Substitutions in a minibinder directed at dihydrofolate reductase

The target was dihydrofolate reductase from Bacilli, an enzyme that reduces dihydrofolate to tetrahydrofolate.

Target sequence: MIILIWAEDETGAIGKDGHLPWRLPNDMRFFKETTTGHAIVMGRKTFQSMNERPLPNRDNYVLTRQADYKKSGVHIIQDIKDLPHERDVYVIGGSEIYKLFLPMADVLIRTKIVGDFSGDTFFPEVDWNQWQLTEEIIGQEDDRNKYAHSFQTFHRK

Starting sequence of the 94-residue binder: GEEEEVARILAGLDPEERRFFERAMRHFGLRFIARHPRLLREVSRIFARERDDLEALRDALEDALFRNLSGRGLNARFIMIQLEEVAEEVARRR

Computed backbone of the complex, before any changes:
Amino acid sequence: MIILIWAEDETGAIGKDGHLPWRLPNDMRFFKETTTGHAIVMGRKTFQSMNERPLPNRDNYVLTRQADYKKSGVHIIQDIKDLPHERDVYVIGGSEIYKLFLPMADVLIRTKIVGDFSGDTFFPEVDWNQWQLTEEIIGQEDDRNKYAHSFQTFHRK
Amino acid sequence: GEEEEVARILAGLDPEERRFFERAMRHFGLRFIARHPRLLREVSRIFARERDDLEALRDALEDALFRNLSGRGLNARFIMIQLEEVAEEVARRR
Repeated sequence: MIILIWAEDETGAIGKDGHLPWRLPNDMRFFKETTTGHAIVMGRKTFQSMNERPLPNRDNYVLTRQADYKKSGVHIIQDIKDLPHERDVYVIGGSEIYKLFLPMADVLIRTKIVGDFSGDTFFPEVDWNQWQLTEEIIGQEDDRNKYAHSFQTFHRK
Repeated sequence: GEEEEVARILAGLDPEERRFFERAMRHFGLRFIARHPRLLREVSRIFARERDDLEALRDALEDALFRNLSGRGLNARFIMIQLEEVAEEVARRR
């Protein structure tokens, strides 16, 4: 299956100036637990945002047109056909990579964060008529998680 | 300068704290932390303050990274996930 996983604010923003405009430890933990043990695919800019090192305990794929791009510990691919066919693949960004994979996605996993964080990078437009909300887990606010949030799972109809 | 300040900060860490920073810097290419003494000092101060409460330590480190990495094009969530792996590995070697 192809799964897109992301977090966005009320405006659909997923980033600002190349970083997350919010700090939400519950979302970090959810992302970590959801993607651990799976294949993940990202663009080069997202890989650069993790300092060009893999996320541990995952099979890391970096999709780029740059044929001479090479980094230890990750799979550099130029074509989506080089992704594992018999495993779940989590698309972790960025915006261009989400847009590329959205037409073929089976599952969307969205963290919805209440607020407008004045982001400059947005998740691509989704035709929500094609998607059914199948699970929503309300995130718990506390001293460390200061924004209302929920984790939503959608399946293609 | 900065190199001398960094050396002074690293010399003030106990061996476990120093091992954590050395592995993180090497393993995930975070040597830029050592080149920014203010960031290194903040992270080492948090580690010294919160090392007996792992939840508080993780939270304080993530906050410090969020505040200091945003202008560098680095995603604090991903960096923190990388750092947690090193911390767990160091703990397992005990």

The site on the target was a largely hydrophobic pocket lined by Leu20, Met28, Phe31, Thr46, Met50, Leu55 and Ile92, with charged and polar residues around it, including Arg23, Asp27, Lys32, Asn51, Arg53 and Arg144. The binder placed its sixth helix in the pocket and reached the rim with other helices and loops. All structures and statements about binding came from predictions of the interface, not from experiments. Each design carried one substitution in the binder and was compared with the baseline, the best design up to that point.

(1) Serine in place of Phe28, in the binder's second helix, was predicted to be harmless. Phenylalanine had rested against target Arg53 and Pro56 and made a backbone hydrogen bond to target Asn51. Serine instead hydrogen-bonded to Arg53, and the new polar contact may have offset the lost packing. The baseline was kept.

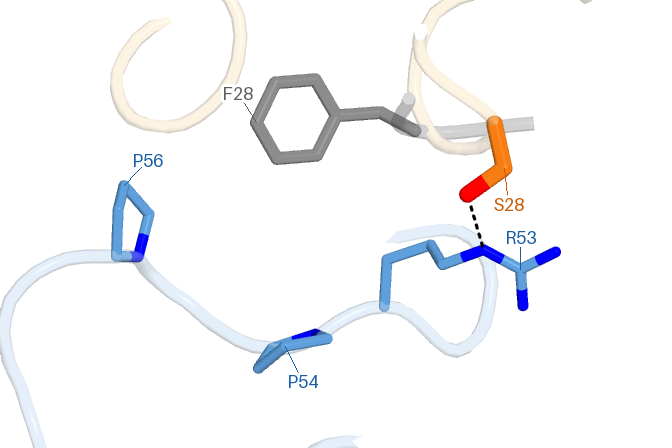
Serine (orange) in place of binder Phe28 (gray), with target Arg53, Pro54 and Pro56 (blue). In every panel, a dashed line is a polar contact in that particular model; the discussion ignores those that don't recur across predictions.

(2) Arginine in place of Gln82, in the sixth helix, scored below the baseline and was dropped. Glutamine had hydrogen-bonded to the target backbone at Met50, Arg53 and Pro54. Arginine kept only the Pro54 bond and lay against Arg53 and Pro56, while binder Gly29 lost its bond to target Asn51. Weaker backbone pairing and repulsion from Arg53 were the likely costs.

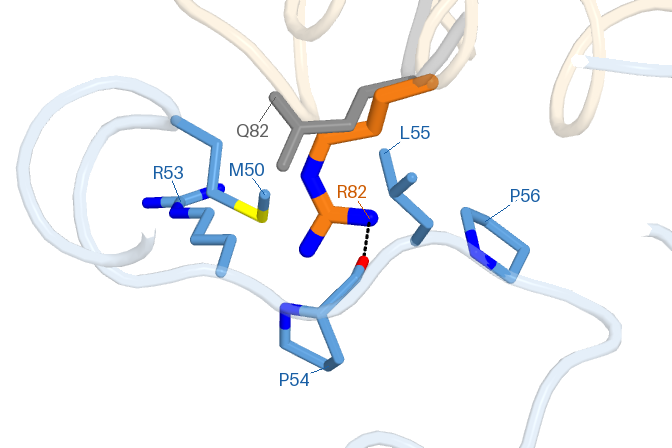
Arginine in place of binder Gln82, with target Met50 and Arg53 to Pro56.

(3) Histidine in place of Phe32, in the third helix, was predicted to be harmful. Phenylalanine had only grazed target Asn51, whereas histidine packed against target Arg53. These contacts did not explain the decline, and the substitution was discarded.

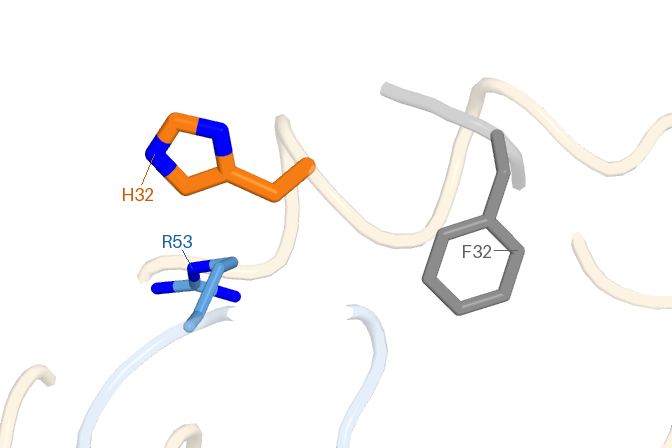
Histidine in place of binder Phe32 near target Arg53, with the old binder overlaid on the new pose.

(4) With leucine in place of Gly29, in a binder loop, the design scored level with the baseline and did not replace it. The glycine's backbone hydrogen bond to target Asn51 disappeared, and leucine found no lasting partner. Binder Gln82 gained packing against target Leu55, which may have compensated.

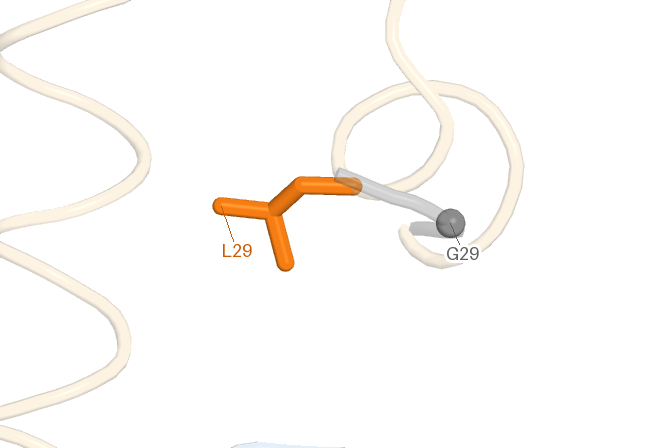
Leucine in place of binder Gly29, with the old binder overlaid on the new pose and no target residue near enough to draw.

(5) Asparagine in place of Asp59, in the fifth helix, was predicted to be neutral. Aspartate had formed salt bridges with target Arg23 and Arg144 and a backbone hydrogen bond with Arg23. Asparagine let go of Arg23 but packed against Arg144 and hydrogen-bonded to it. An uncharged polar group therefore seemed sufficient here. Aspartate was retained.

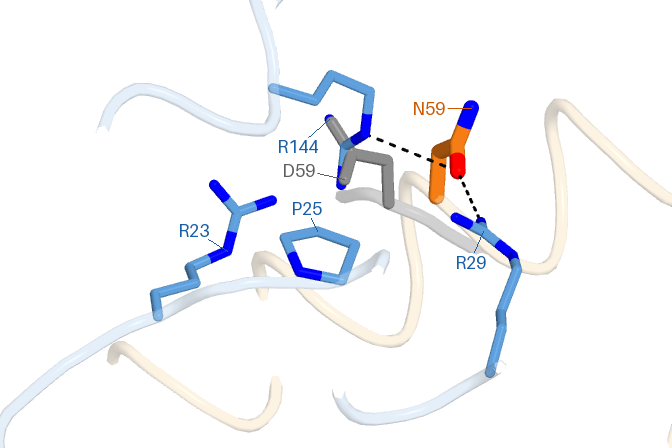
Asparagine in place of binder Asp59, with target Arg23, Pro25, Arg29 and Arg144.

(6) Histidine in place of Arg77, in the sixth helix, scored neither above nor below the baseline, which stood. Arginine had lain against target Leu20, Met28 and Phe31 and formed a salt bridge with Asp27. Histidine kept only Leu20 and Met28. The salt bridge apparently offered little net benefit, perhaps because burying a charge among hydrophobic residues is costly.

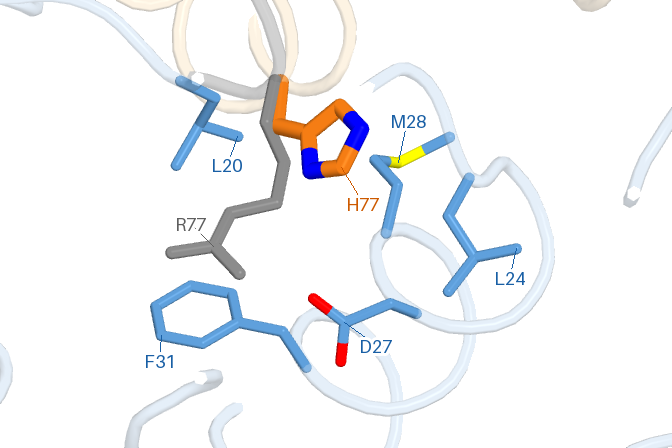
Histidine in place of binder Arg77, with target Leu20, Asp27, Met28 and Phe31.

(7) Isoleucine in place of Arg58, in the binder's fifth helix, was predicted to be harmless. It removed a positive charge close to target Arg29 but only brushed target Met28, against which binder Met80 now packed. Relieving the apparent repulsion brought no clear gain, so arginine stayed.

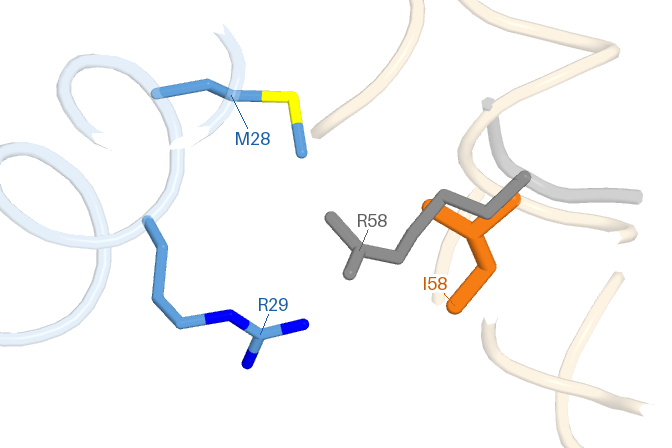
Isoleucine in place of binder Arg58, with target Met28 and Arg29.

(8) Phenylalanine in place of Arg77 scored above the baseline and was carried forward. The ring gave up the salt bridge to target Asp27 but preserved packing against Leu20, Met28 and, unlike histidine, Phe31. Binder Met80 also met target Met28, although contacts with target His19, Trp22 and Arg23 were lost elsewhere. A large nonpolar ring probably suited this hydrophobic wall better than charged arginine or the smaller, more polar histidine.

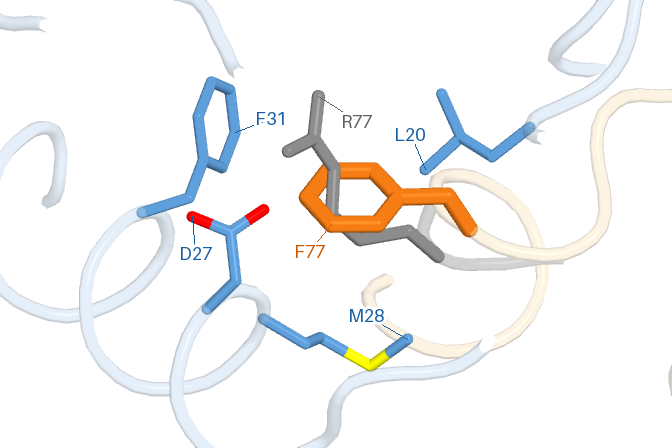
Phenylalanine in place of binder Arg77, with target Leu20, Asp27, Met28 and Phe31.

(9) Tyrosine in place of Phe66, in the fifth helix, was predicted to be harmful and was set aside. Both rings packed against target Arg23, and tyrosine also reached His19. Its hydroxyl gained no hydrogen bond to the target, so it may have shed water without compensation.

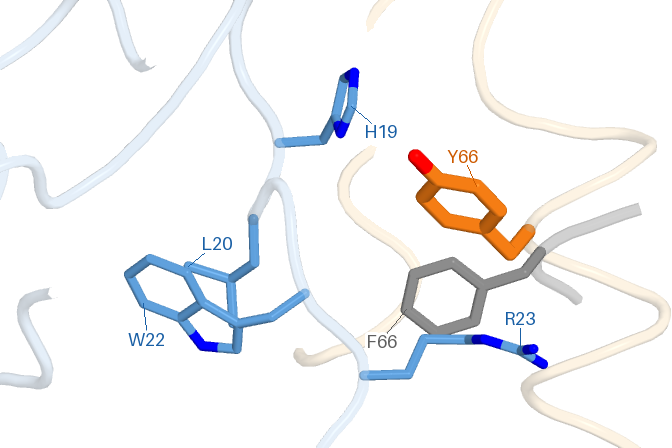
Tyrosine in place of binder Phe66, with target His19, Leu20, Trp22 and Arg23.

(10) With arginine in place of Glu62, also in the fifth helix, the design scored far below the baseline. Glutamate had made only light contact with target Arg23, Leu24, Pro25 and Met28, while arginine packed against Met28. Reversing the charge near Arg23 was a plausible cause, even though the glutamate had formed no steady salt bridge. Glutamate was kept.

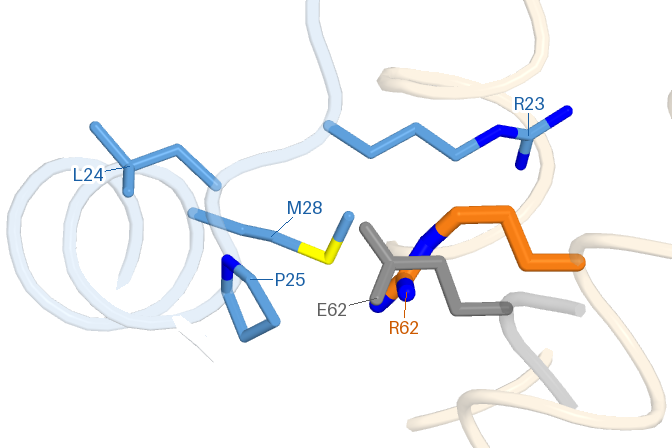
Arginine in place of binder Glu62, with target Arg23, Leu24, Pro25 and Met28.

(11) Tyrosine in place of Phe32 was predicted to be strongly harmful and was rejected. In this baseline, phenylalanine packed against target Asn51, which tyrosine scarcely reached. That small loss hardly accounted for the size of the drop. Since histidine had also scored lower, the position may have needed a nonpolar ring, possibly to support the binder's own fold.

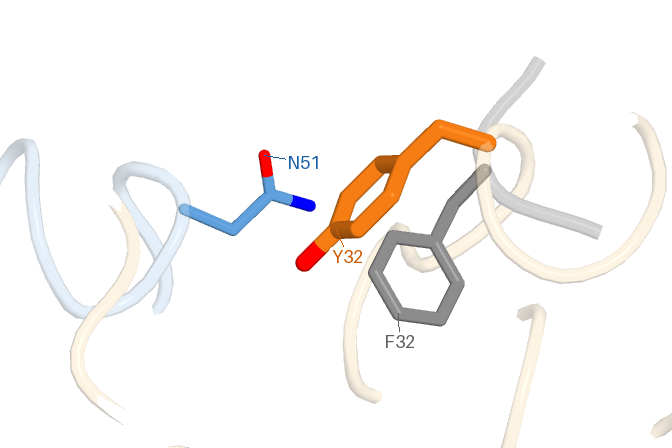
Tyrosine in place of binder Phe32 near target Asn51, with the old binder overlaid on the new pose.

(12) Tyrosine in place of binder Arg58 scored below the baseline and was not retained. Arginine had packed against target Arg29 despite lying near the like charges of Arg29 and Lys32. Tyrosine made no persistent contact, although binder Glu62 gained a salt bridge to target Arg23. As with isoleucine, removing the charge did not help, but the contacts left it unclear why only tyrosine lowered the prediction.

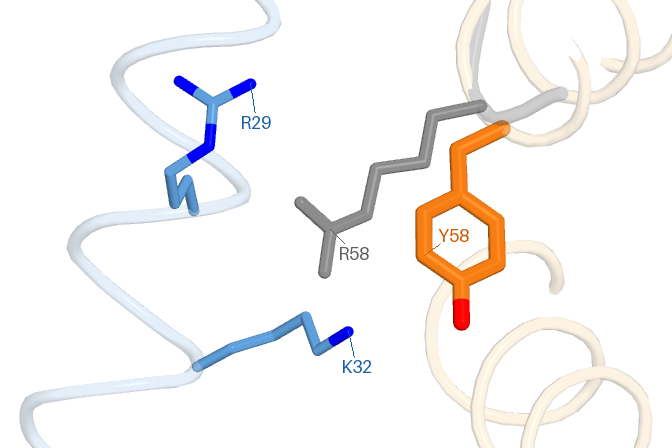
Tyrosine in place of binder Arg58, with target Arg29 and Lys32.

(13) Tyrosine in place of Phe78, in the sixth helix, was predicted to be helpful and gave a new baseline. The ring stayed enclosed by target Phe31, Thr46, Met50, Leu55 and Ile92, and added a hydrogen bond to the Ile92 backbone. Unlike the hydroxyl at binder position 66, this one had a partner, which probably repaid its burial. Binder Glu62 also gained packing against target Pro25 and salt bridges to Arg23 and Arg144.

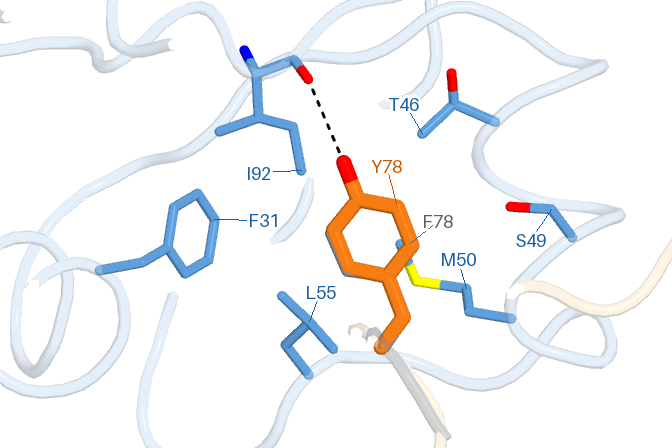
Tyrosine in place of binder Phe78, with target Phe31, Thr46, Met50, Leu55 and Ile92.

(14) Leucine in place of Phe28 scored far below the baseline and was discarded. The backbone hydrogen bond to target Asn51 survived, but that to Arg53 did not. Binder His27 also lost its packing against target Arg53, as did binder Glu62 against target Arg23 and Pro25. Serine had been tolerated in an earlier baseline while bonding to Arg53, so engaging that arginine may have mattered more than having a ring.

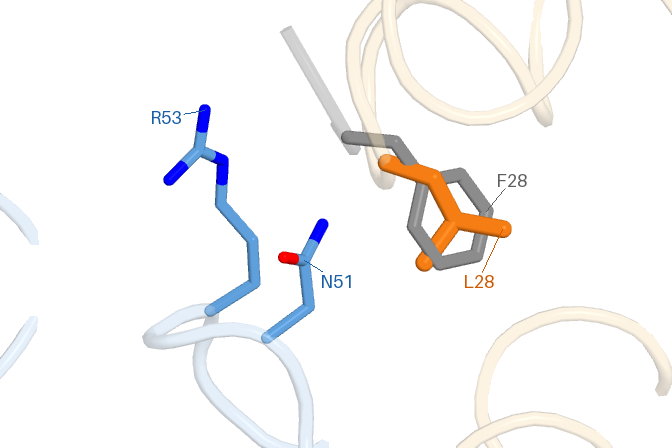
Leucine in place of binder Phe28, with target Asn51 and Arg53.

(15) Tyrosine in place of His27, in the second helix, was predicted to be neutral. Both residues made a backbone hydrogen bond to target Arg53 and packed against Arg53 and Pro56. Tyrosine exchanged packing against Pro54 for a hydrogen bond to its backbone, apparently an even trade. Histidine remained.

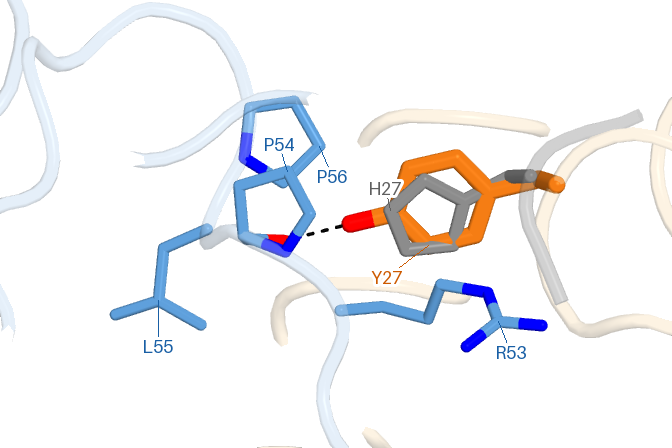
Tyrosine in place of binder His27, with target Arg53 to Pro56.

(16) Glycine in place of Ala60, in the fifth helix, scored above the baseline and was adopted. Neither residue had a stable contact with the target. Elsewhere, binder Phe77 gained packing against target Asp27, and binder Glu84 against target Lys32. Glycine usually destabilizes helices, so any benefit was probably indirect, perhaps a small shift in how the helices sat.

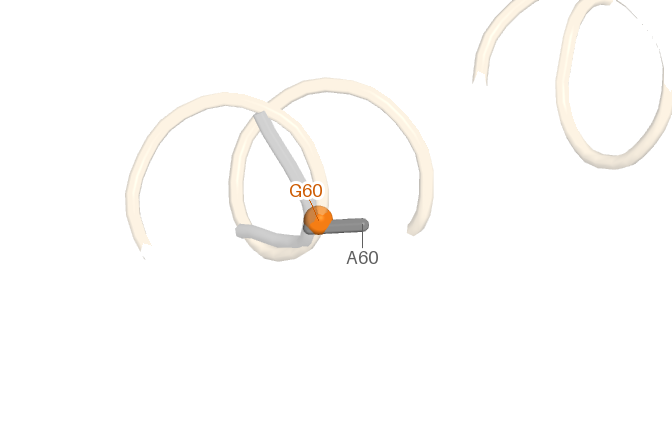
Glycine in place of binder Ala60, with no target residue near enough to draw.

(17) Arginine in place of Asn75, in the loop before the sixth helix, was predicted to be harmful and was dropped. Both residues packed against target Ser49, but only asparagine formed a backbone-to-backbone hydrogen bond with it. Binder Phe77 also lost contact with target Asp27, and binder Arg58 came near the like charge of target Lys32. The longer side chain may have displaced the loop at the pocket's entrance.

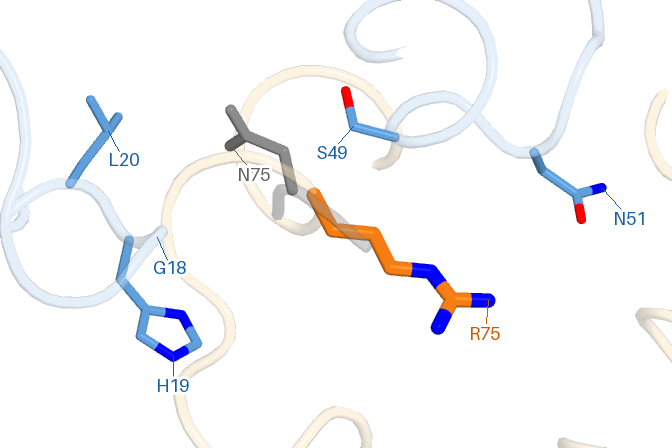
Arginine in place of binder Asn75, with target Gly18, His19, Leu20, Ser49 and Asn51.

The best design was design 16, which combined phenylalanine in place of Arg77, tyrosine in place of Phe78 and glycine in place of Ala60. It scored far above the starting binder, and its interface was predicted with confidence.

Final sequence: GEEEEVARILAGLDPEERRFFERAMRHFGLRFIARHPRLLREVSRIFARERDDLEALRDGLEDALFRNLSGRGLNAFYIMIQLEEVAEEVARRR

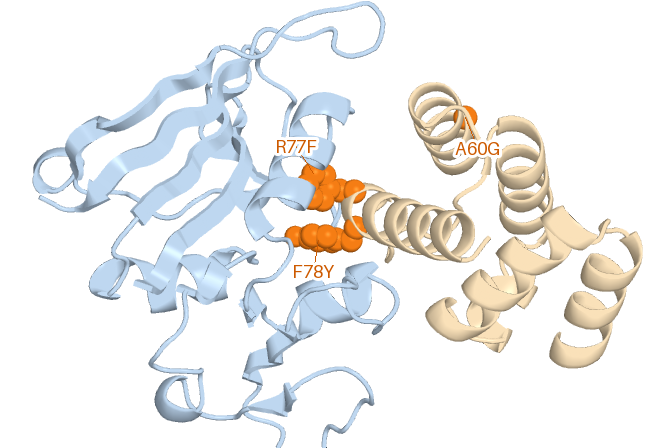
The final complex, with the target in pale blue, the binder in pale orange and the side chains that differ from the start as orange spheres.

In the pocket, the predictions favored a nonpolar ring at binder position 77, against target Leu20, Met28 and Phe31, and tyrosine at position 78, bonded to the target's Ile92 backbone. Around it, they favored binder residues that paired with the target's backbone: Asn75 with Ser49, Gln82 with Met50, Arg53 and Pro54, and Phe28 with Asn51 and Arg53. Acidic residues at binder positions 59, 62 and 63 complemented target Arg23 and Arg144, although asparagine sufficed at 59. Phenylalanine was preferred at binder positions 32 and 66, and glycine at 60 appeared to help only indirectly. The predictions disfavored arginine at binder positions 62, 75 and 82, leucine at 28, histidine at 32, and tyrosine at 32, 58 and 66, where its hydroxyl found no partner on the target.